Designing a minibinder for a response regulator

The target is a two-component system response regulator from unclassified Elusimicrobiota, possibly just one domain of it.

Target sequence: MVPSRLRSPNSITTPVPNYGNLEQLPAPLRPLPFQAILKTEMPKKILVAEDEPGYLDLLQISLSTEGYEVIPVDNGSSALKRAVEELPDLVLTDVRMPGLDGYHFAQSLADALGARCPKIIIMTSRDTSSAREKGAAMMSGAHALVQKPFELPELHAKIKALLEEGS

Starting binder: QQFFRFDKLEDFEGFEEDDEEFDFFLKRRLKGKKRVRAGELDDFDEDEVEELGKYMLFQLSKLGKKYTVEFRLERTKAGSKLYAEIEEQ

Computed backbone of the complex, before any changes:
Amino acid sequence: MVPSRLRSPNSITTPVPNYGNLEQLPAPLRPLPFQAILKTEMPKKILVAEDEPGYLDLLQISLSTEGYEVIPVDNGSSALKRAVEELPDLVLTDVRMPGLDGYHFAQSLADALGARCPKIIIMTSRDTSSAREKGAAMMSGAHALVQKPFELPELHAKIKALLEEGS
Amino acid sequence: QQFFRFDKLEDFEGFEEDDEEFDFFLKRRLKGKKRVRAGELDDFDEDEVEELGKYMLFQLSKLGKKYTVEFRLERTKAGSKLYAEIEEQ
Repeated sequence: MVPSRLRSPNSITTPVPNYGNLEQLPAPLRPLPFQAILKTEMPKKILVAEDEPGYLDLLQISLSTEGYEVIPVDNGSSALKRAVEELPDLVLTDVRMPGLDGYHFAQSLADALGARCPKIIIMTSRDTSSAREKGAAMMSGAHALVQKPFELPELHAKIKALLEEGS
Repeated sequence: QQFFRFDKLEDFEGFEEDDEEFDFFLKRRLKGKKRVRAGELDDFDEDEVEELGKYMLFQLSKLGKKYTVEFRLERTKAGSKLYAEIEEQ
């Protein structure tokens, strides 16, 4: 029996109400139904560009567990193509990758998307406190520069913070 | 929020690195424009802003034109964020 995949589920039950001044109301006074939250909030989309397969899998699992939709890519050329096609909310990229490296990928993405460019986090094993690395990140259009190795909770917090700035 | 402006090289020393990759980023970002927004990078303190501004102005000076680098350092929930503009004088 084919699972009853009914038609598009968007807006069939509980669309998100228009809360013009929702920030003025304390959250405990108006709990949202679990199902309405799932139907009306699309997950944030994160493109992850990392050429090491085990690390890419780790990042994909970790971010998916946090509720993100993850687009994994393993080289800079595919990363640029998928980012333009998928229009992610955030890009997480390694610096060293086959094809287009992370700084060039970020700069090309900013050039292609302009004001629609996603938030960009660059991961690097280089010294992120150096003026050279910070300057390269800024000129590439990156929003954050994270030094490897890092703890996953720190990465998750950084991602959440950048996505909240854009909202 | 704090504002920083870098437009003179009078007291710069020690920046003598040939960095073709960084020069490529500068040229591509500027694209012959007289003013560009260079980025909005997080996690800065005031000492880092000073070092970065001096470094960027030094590298820009290699392009054969005079530039001004201006920063705005702003507090955020995650700490601080640096906004940058580069302008040809």

All structures and effects on binding here come from computer prediction, not laboratory measurement.

We begin with phenylalanine in place of Tyr55, which sits in the binder's second helix against the target's Ala131 and Arg132. The prediction is an improvement on the starting design, making this the current lead. Phe55 keeps both contacts, and the binder's Met56 now reaches the target's Met139. Shedding the hydroxyl may let the helix settle a little differently.

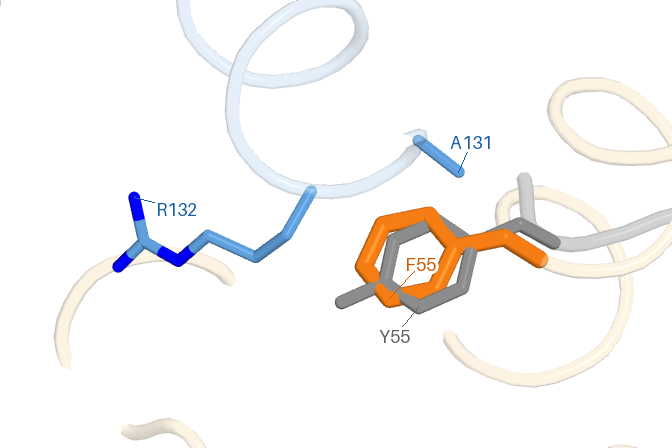
Phenylalanine in place of Tyr55 beside Ala131 and Arg132, with the old side chain gray, the new one orange and target residues blue. Each close-up shows one of several predicted models, with close polar atoms joined by dashes; only those that persist from model to model count as bonds in the text.

Next comes glutamine in place of Asp19, a binder loop residue that forms a salt bridge with the target's Arg132. The variant's affinity is estimated to be lower than the current lead's. Gln19 finds no steady partner, suggesting that the negative charge holds this loop to the target.

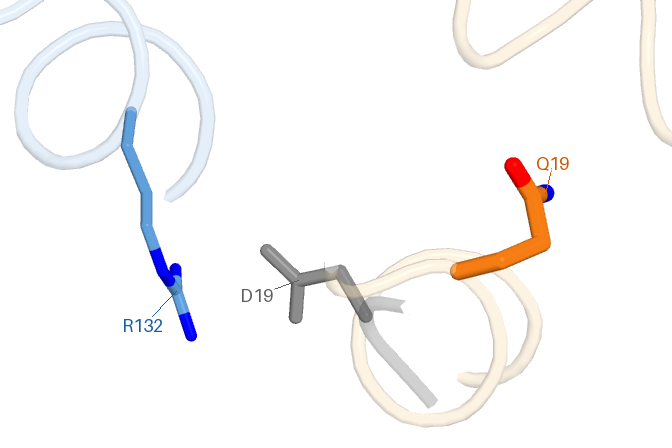
Glutamine in place of Asp19, with the target's Arg132.

Now we put histidine in place of Gly39, in the binder's second strand, where it only grazes the target's Met138. With this mutation, predicted binding stays level, and we keep the glycine. His39 rests on the target's His143, but neighboring contacts are both gained and lost, perhaps canceling out.

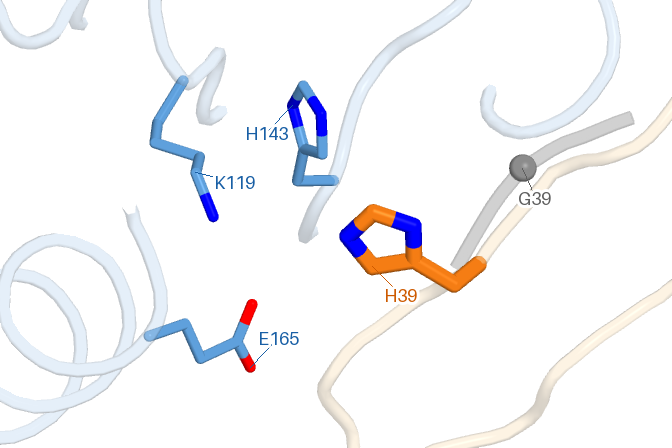
Histidine in place of Gly39 near the target's Lys119, His143 and Glu165, with the old binder laid onto the new pose.

Along the same strand, we try lysine in place of Leu41, which nestles among the target's Lys134, Ala137, His143 and Ala144. The prediction is a large regression from the current lead. Lys41 leaves all four and lies against the target's Met138 instead. A largely nonpolar pocket bordered by a lysine is probably a poor home for another positive charge.

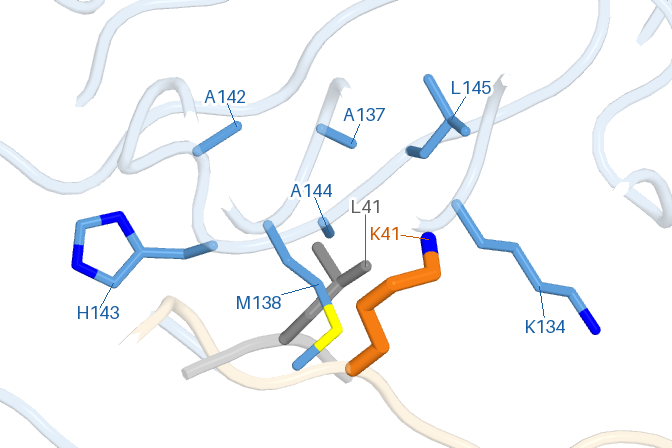
Lysine in place of Leu41, with target residues including Lys134, Ala137, Met138, His143 and Ala144.

The next step combines histidine in place of Arg28, lysine in place of Arg29 and aspartate in place of Leu41. In the binder's first helix, Arg28 touches the target's Gln107, hydrogen-bonds to Ser108 and pairs with Asp111, while Arg29 lies on the target's Met139. Leu41 fills the pocket we just saw. Affinity is estimated to be far lower than the current lead's. No reliable bound arrangement emerges, so we cannot read new contacts. A charge in the pocket and the loss of Arg28's reach are both plausible causes.

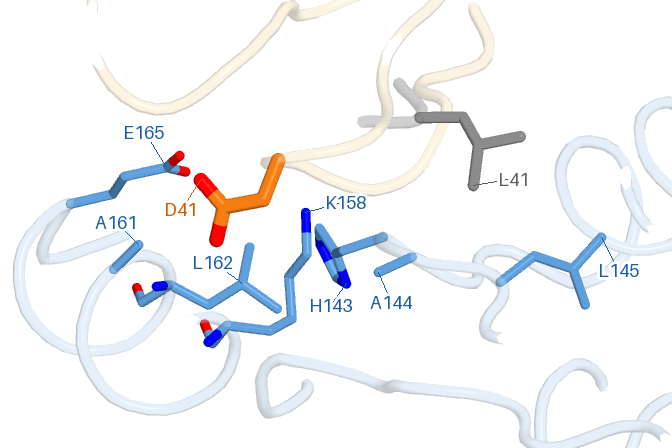
Aspartate in place of Leu41 near the target's His143, Ala144, Lys158 and Leu162, with the variant laid onto the earlier design's pose.

We turn to leucine in place of Glu40, a second-strand residue that touches the target's His143 and sits near the like charge of its Glu165. With this mutation, predicted binding rises, and the variant becomes the current lead. Leu40 lies against the target's Lys134, Met138, His143 and Ala144, largely taking over Leu41's pocket, while Leu41 gains a backbone hydrogen bond to His143. The binder's Arg29 also bonds to the backbone of Met138. The likely benefit is nonpolar burial together with relief of charge repulsion.

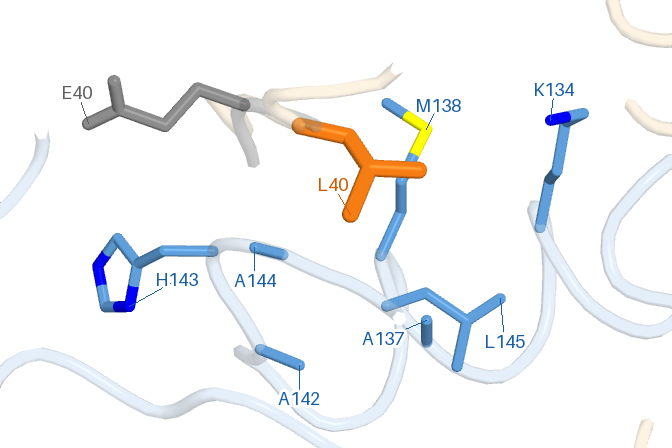
Leucine in place of Glu40 among the target's Lys134, Met138, His143 and Ala144, with the old binder laid onto the new pose.

Back in the first helix, we put histidine in place of Phe22, which covers the target's Gly135 and Ala136. The prediction is a regression from the current lead. His22 only brushes the target's Arg132, and the helix loses its hydrogen bonds to the target's Gln107 and Ser108. Glycine and alanine leave a shallow surface that probably favors a broad nonpolar ring over a smaller, polar one.

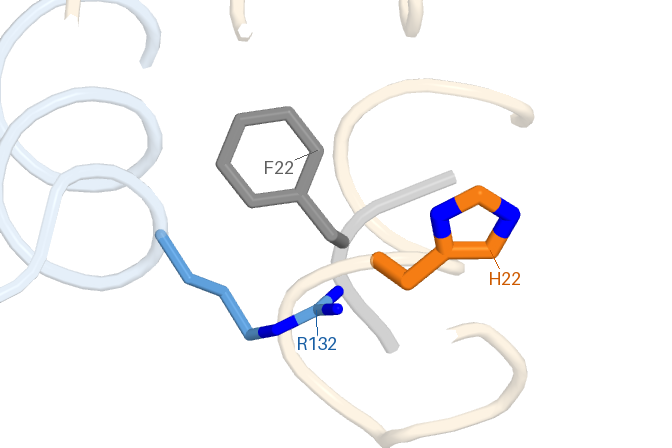
Histidine in place of Phe22 near the target's Arg132, with the old binder laid onto the new pose.

Then comes tyrosine in place of Phe55, restoring the original residue where the ring meets the target's Ala131 and Arg132. Affinity is estimated to be close to the current lead's, so phenylalanine stays. Tyrosine touches the same pair. Phenylalanine's earlier advantage may depend on the surrounding design; these contacts do not explain the difference.

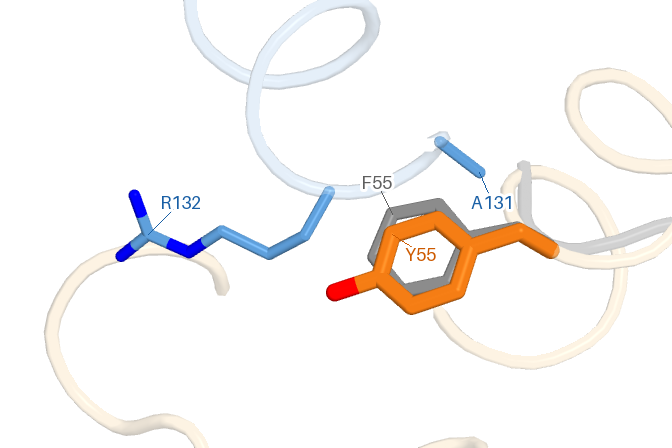
Tyrosine in place of Phe55, with the target's Ala131 and Arg132.

Now we try threonine in place of Leu41, which at this point touches the target's Lys158 and Leu162 and bonds through its backbone to His143. Predicted binding stays level, and we retain leucine. Thr41 gives up the side-chain contacts but preserves the hydrogen bond. With Leu40 in the pocket, position 41 seems to contribute mainly through its backbone.

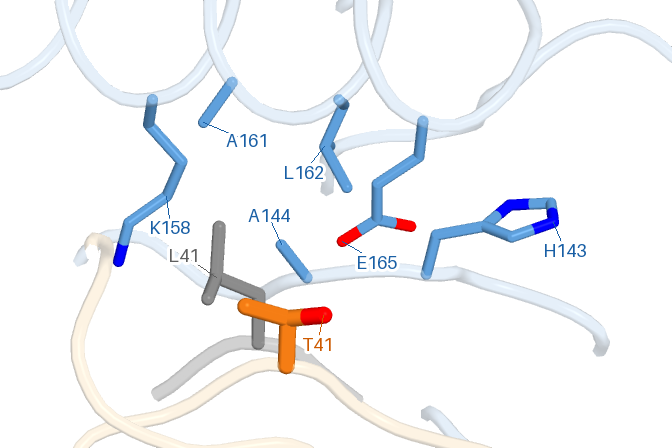
Threonine in place of Leu41, with target residues including His143, Lys158 and Leu162.

The following step brings leucine in place of Glu48, tyrosine in place of Phe55 and valine in place of Ala84. In the second helix, Glu48 grazes the target's Ser129 and Lys134, and Phe55 lies on Ala131 and Arg132. Ala84, in the fourth strand, just reaches the target's Met138. The prediction is essentially no change from the current lead, which we keep. Leu48 settles on Ala131 and Lys134, and Val84 on Met138, while Tyr55 retains only Arg132. The first helix loses hydrogen bonds to the target, which may offset the added packing.

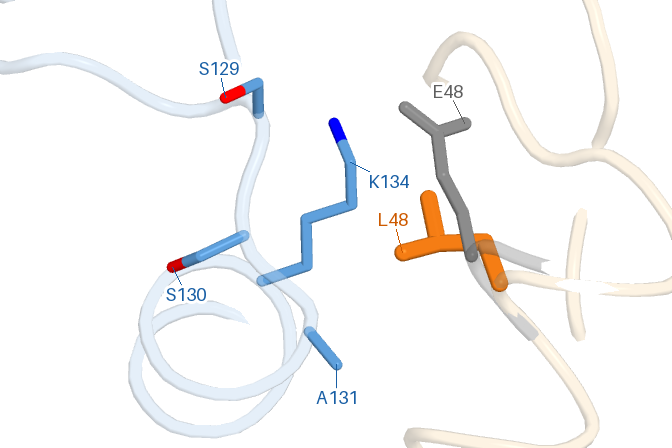
Leucine in place of Glu48, with the target's Ser129, Ser130, Ala131 and Lys134.

Next we have leucine in place of Ala38, tyrosine in place of Phe71 and leucine in place of Ile86, all in the binder's strands. Ala38 rests on the target's Met138, Phe71 skims it, and Ile86 rests on Met139. Affinity is estimated to be lower than the current lead's. Leu38 reaches both methionines, but Tyr71 makes no lasting contact, Leu86 hardly reaches Met139, and the binder's Arg29 loses its bond to Met138. The fit around the methionines may be sensitive to shape, though we cannot single out one mutation.

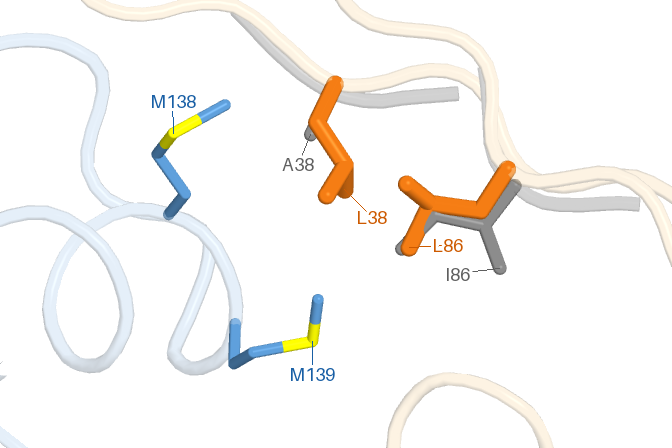
Leucine in place of both Ala38 and Ile86, with the target's Met138 and Met139.

Another step joins tyrosine in place of Phe24, asparagine in place of Leu40 and phenylalanine in place of Glu48. Phe24, in the first helix, leans on the target's His104, Leu40 fills the pocket by Ala144, and Glu48 skims Ser129 and Lys134. With these mutations, predicted binding falls steeply. Tyr24 has no steady partner, Asn40 only grazes the target's Ala142 and His143, and Phe48 hardly reaches Ser129. The binder's Leu41 shifts back toward the pocket and loses its backbone bond. Removing the nonpolar anchor at 40 is a likely contributor, although that mutation is not tested alone.

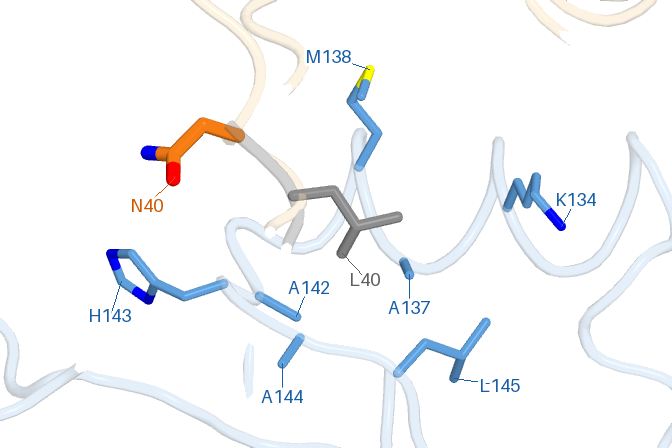
Asparagine in place of Leu40, with target residues including Lys134, Met138, Ala142, His143 and Ala144.

We move to valine in place of Glu51, which touches the target's Ala131 from the second helix. The prediction is about no change from the current lead, so glutamate stays. Val51 makes only glancing contact with that alanine, suggesting that this position contributes little.

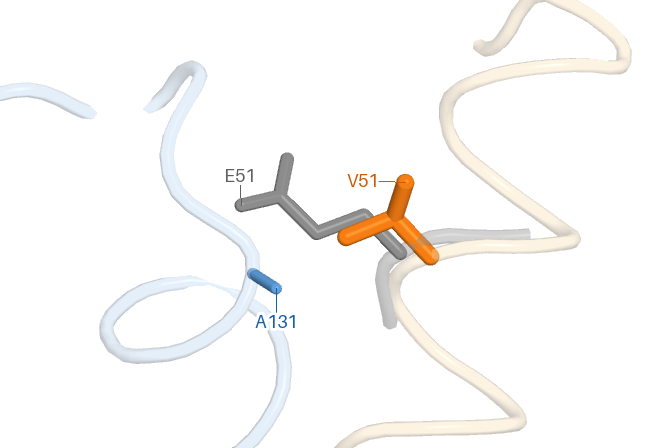
Valine in place of Glu51, with the target's Ala131.

Now come isoleucine in place of Phe25, histidine in place of Gly39 and methionine in place of Leu52. Phe25, in the first helix, lies against the target's Tyr103, His104 and Gln107, with a backbone hydrogen bond to Gln107. Gly39 grazes the target's Ala142 and His143, and Leu52, in the second helix, touches its Ala131 and Lys134. Affinity is estimated to be higher, and all three carry forward into the current lead. Ile25 keeps Tyr103 and the hydrogen bond, and trades its other packing for the target's Ala136 and Met139. His39 rests on His143, Met52 keeps leucine's partners, and the binder's Glu48 gains a salt bridge to Lys134. Isoleucine may suit this nonpolar patch better, but the credit belongs to the combination.

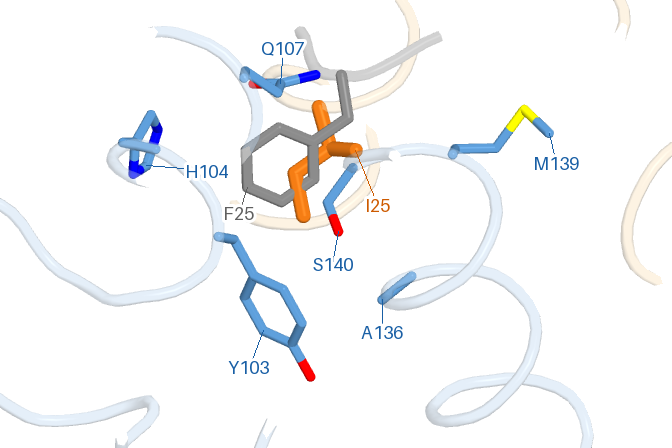
Isoleucine in place of Phe25, with target residues including Tyr103, His104, Gln107, Ala136 and Met139.

In the binder's loop, we put tyrosine in place of Asp19, still paired with the target's Arg132. With this mutation, predicted binding falls. Tyr19 lies against Arg132 and hydrogen-bonds to the target's Glu133, but the salt bridges from both binder positions 19 and 21 to Arg132 disappear. As with glutamine, a neutral residue seems unable to replace the charge.

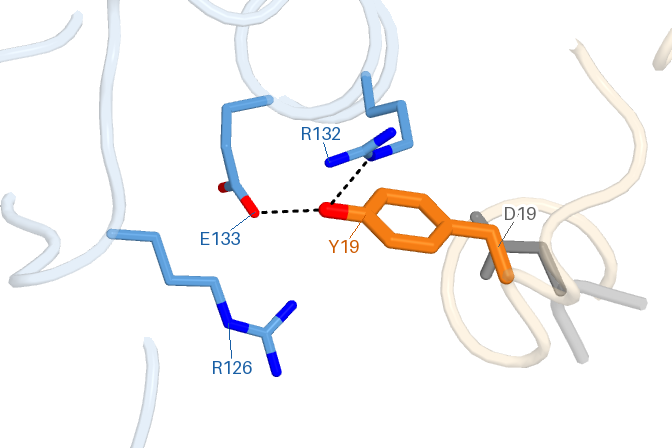
Tyrosine in place of Asp19, with the target's Arg126, Arg132 and Glu133.

Then we try glutamate in place of His39, which rests on the target's His143. The prediction is no real change from the current lead, and histidine remains. Glu39 keeps that contact, although it sits near the target's negative Glu165. Since glycine and histidine also fared alike, this position appears tolerant.

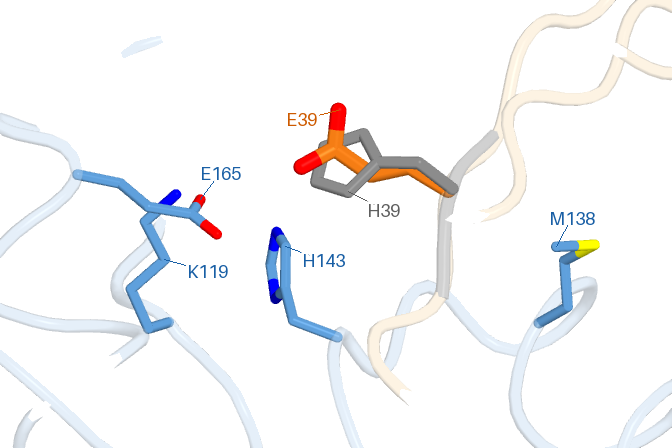
Glutamate in place of His39, with the target's Lys119, Met138, His143 and Glu165.

We come to glutamine in place of Glu21, a first-helix residue that touches the target's Tyr103, pairs with its Arg126 and Arg132, and lies near its negative Asp101. Affinity is estimated to be close to the current lead's, so we keep glutamate. Gln21 stays on Tyr103 and hydrogen-bonds to Arg132. That bond and the relief of repulsion may balance the lost salt bridges.

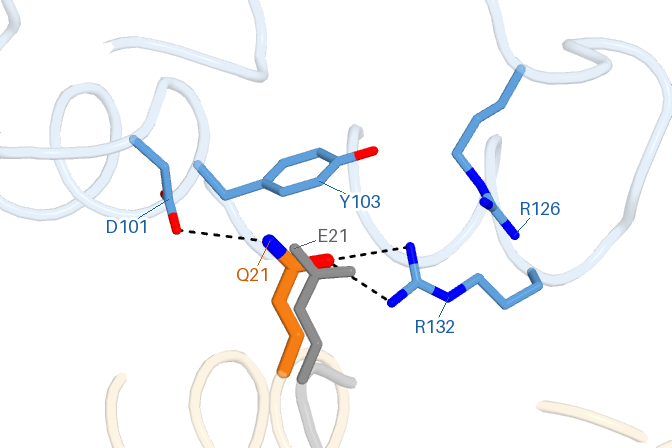
Glutamine in place of Glu21, with the target's Asp101, Tyr103, Arg126 and Arg132.

The best design overall therefore carries Ile25, His39, Leu40, Met52 and Phe55. It is predicted to bind far better than the starting design, with a confidently modelled interface.

Final binder: QQFFRFDKLEDFEGFEEDDEEFDFILKRRLKGKKRVRAHLLDDFDEDEVEEMGKFMLFQLSKLGKKYTVEFRLERTKAGSKLYAEIEEQ

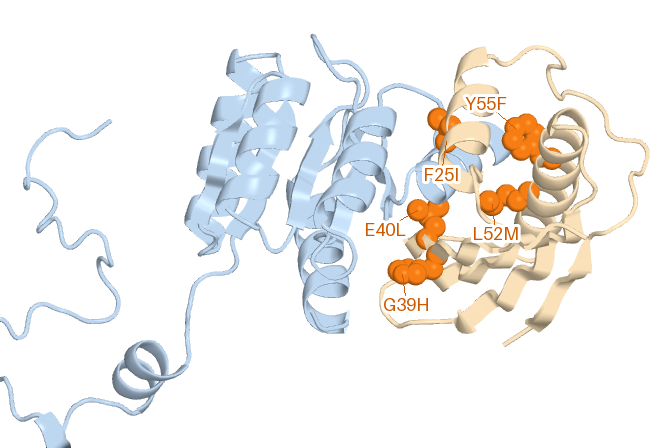
The final complex, with the target pale blue, the binder pale orange and side chains that differ from the start as orange spheres.

So what does this target want? The predictions favor a nonpolar center with well-placed charges around it. In the binder's second strand, they favor leucine at 40, filling the pocket by the target's Lys134, His143 and Ala144, with position 41 bonding through its backbone to His143. In the first helix, they favor phenylalanine at 22 over the target's Gly135 and Ala136. The best design adds isoleucine at 25, methionine at 52 and an aromatic ring at 55, and surrounds the target's Met138 and Met139 with nonpolar side chains.

At the edge, the predictions favor aspartate at binder position 19, facing the target's Arg132. Arginines at 28 and 29 supply polar contacts, though neither is tested alone, while positions 21, 39 and 51 tolerate the replacements tried. The things to avoid are charged or polar side chains in the strand's pocket, a neutral residue at 19, histidine at 22, and extra bulk that comes at the cost of existing hydrogen bonds.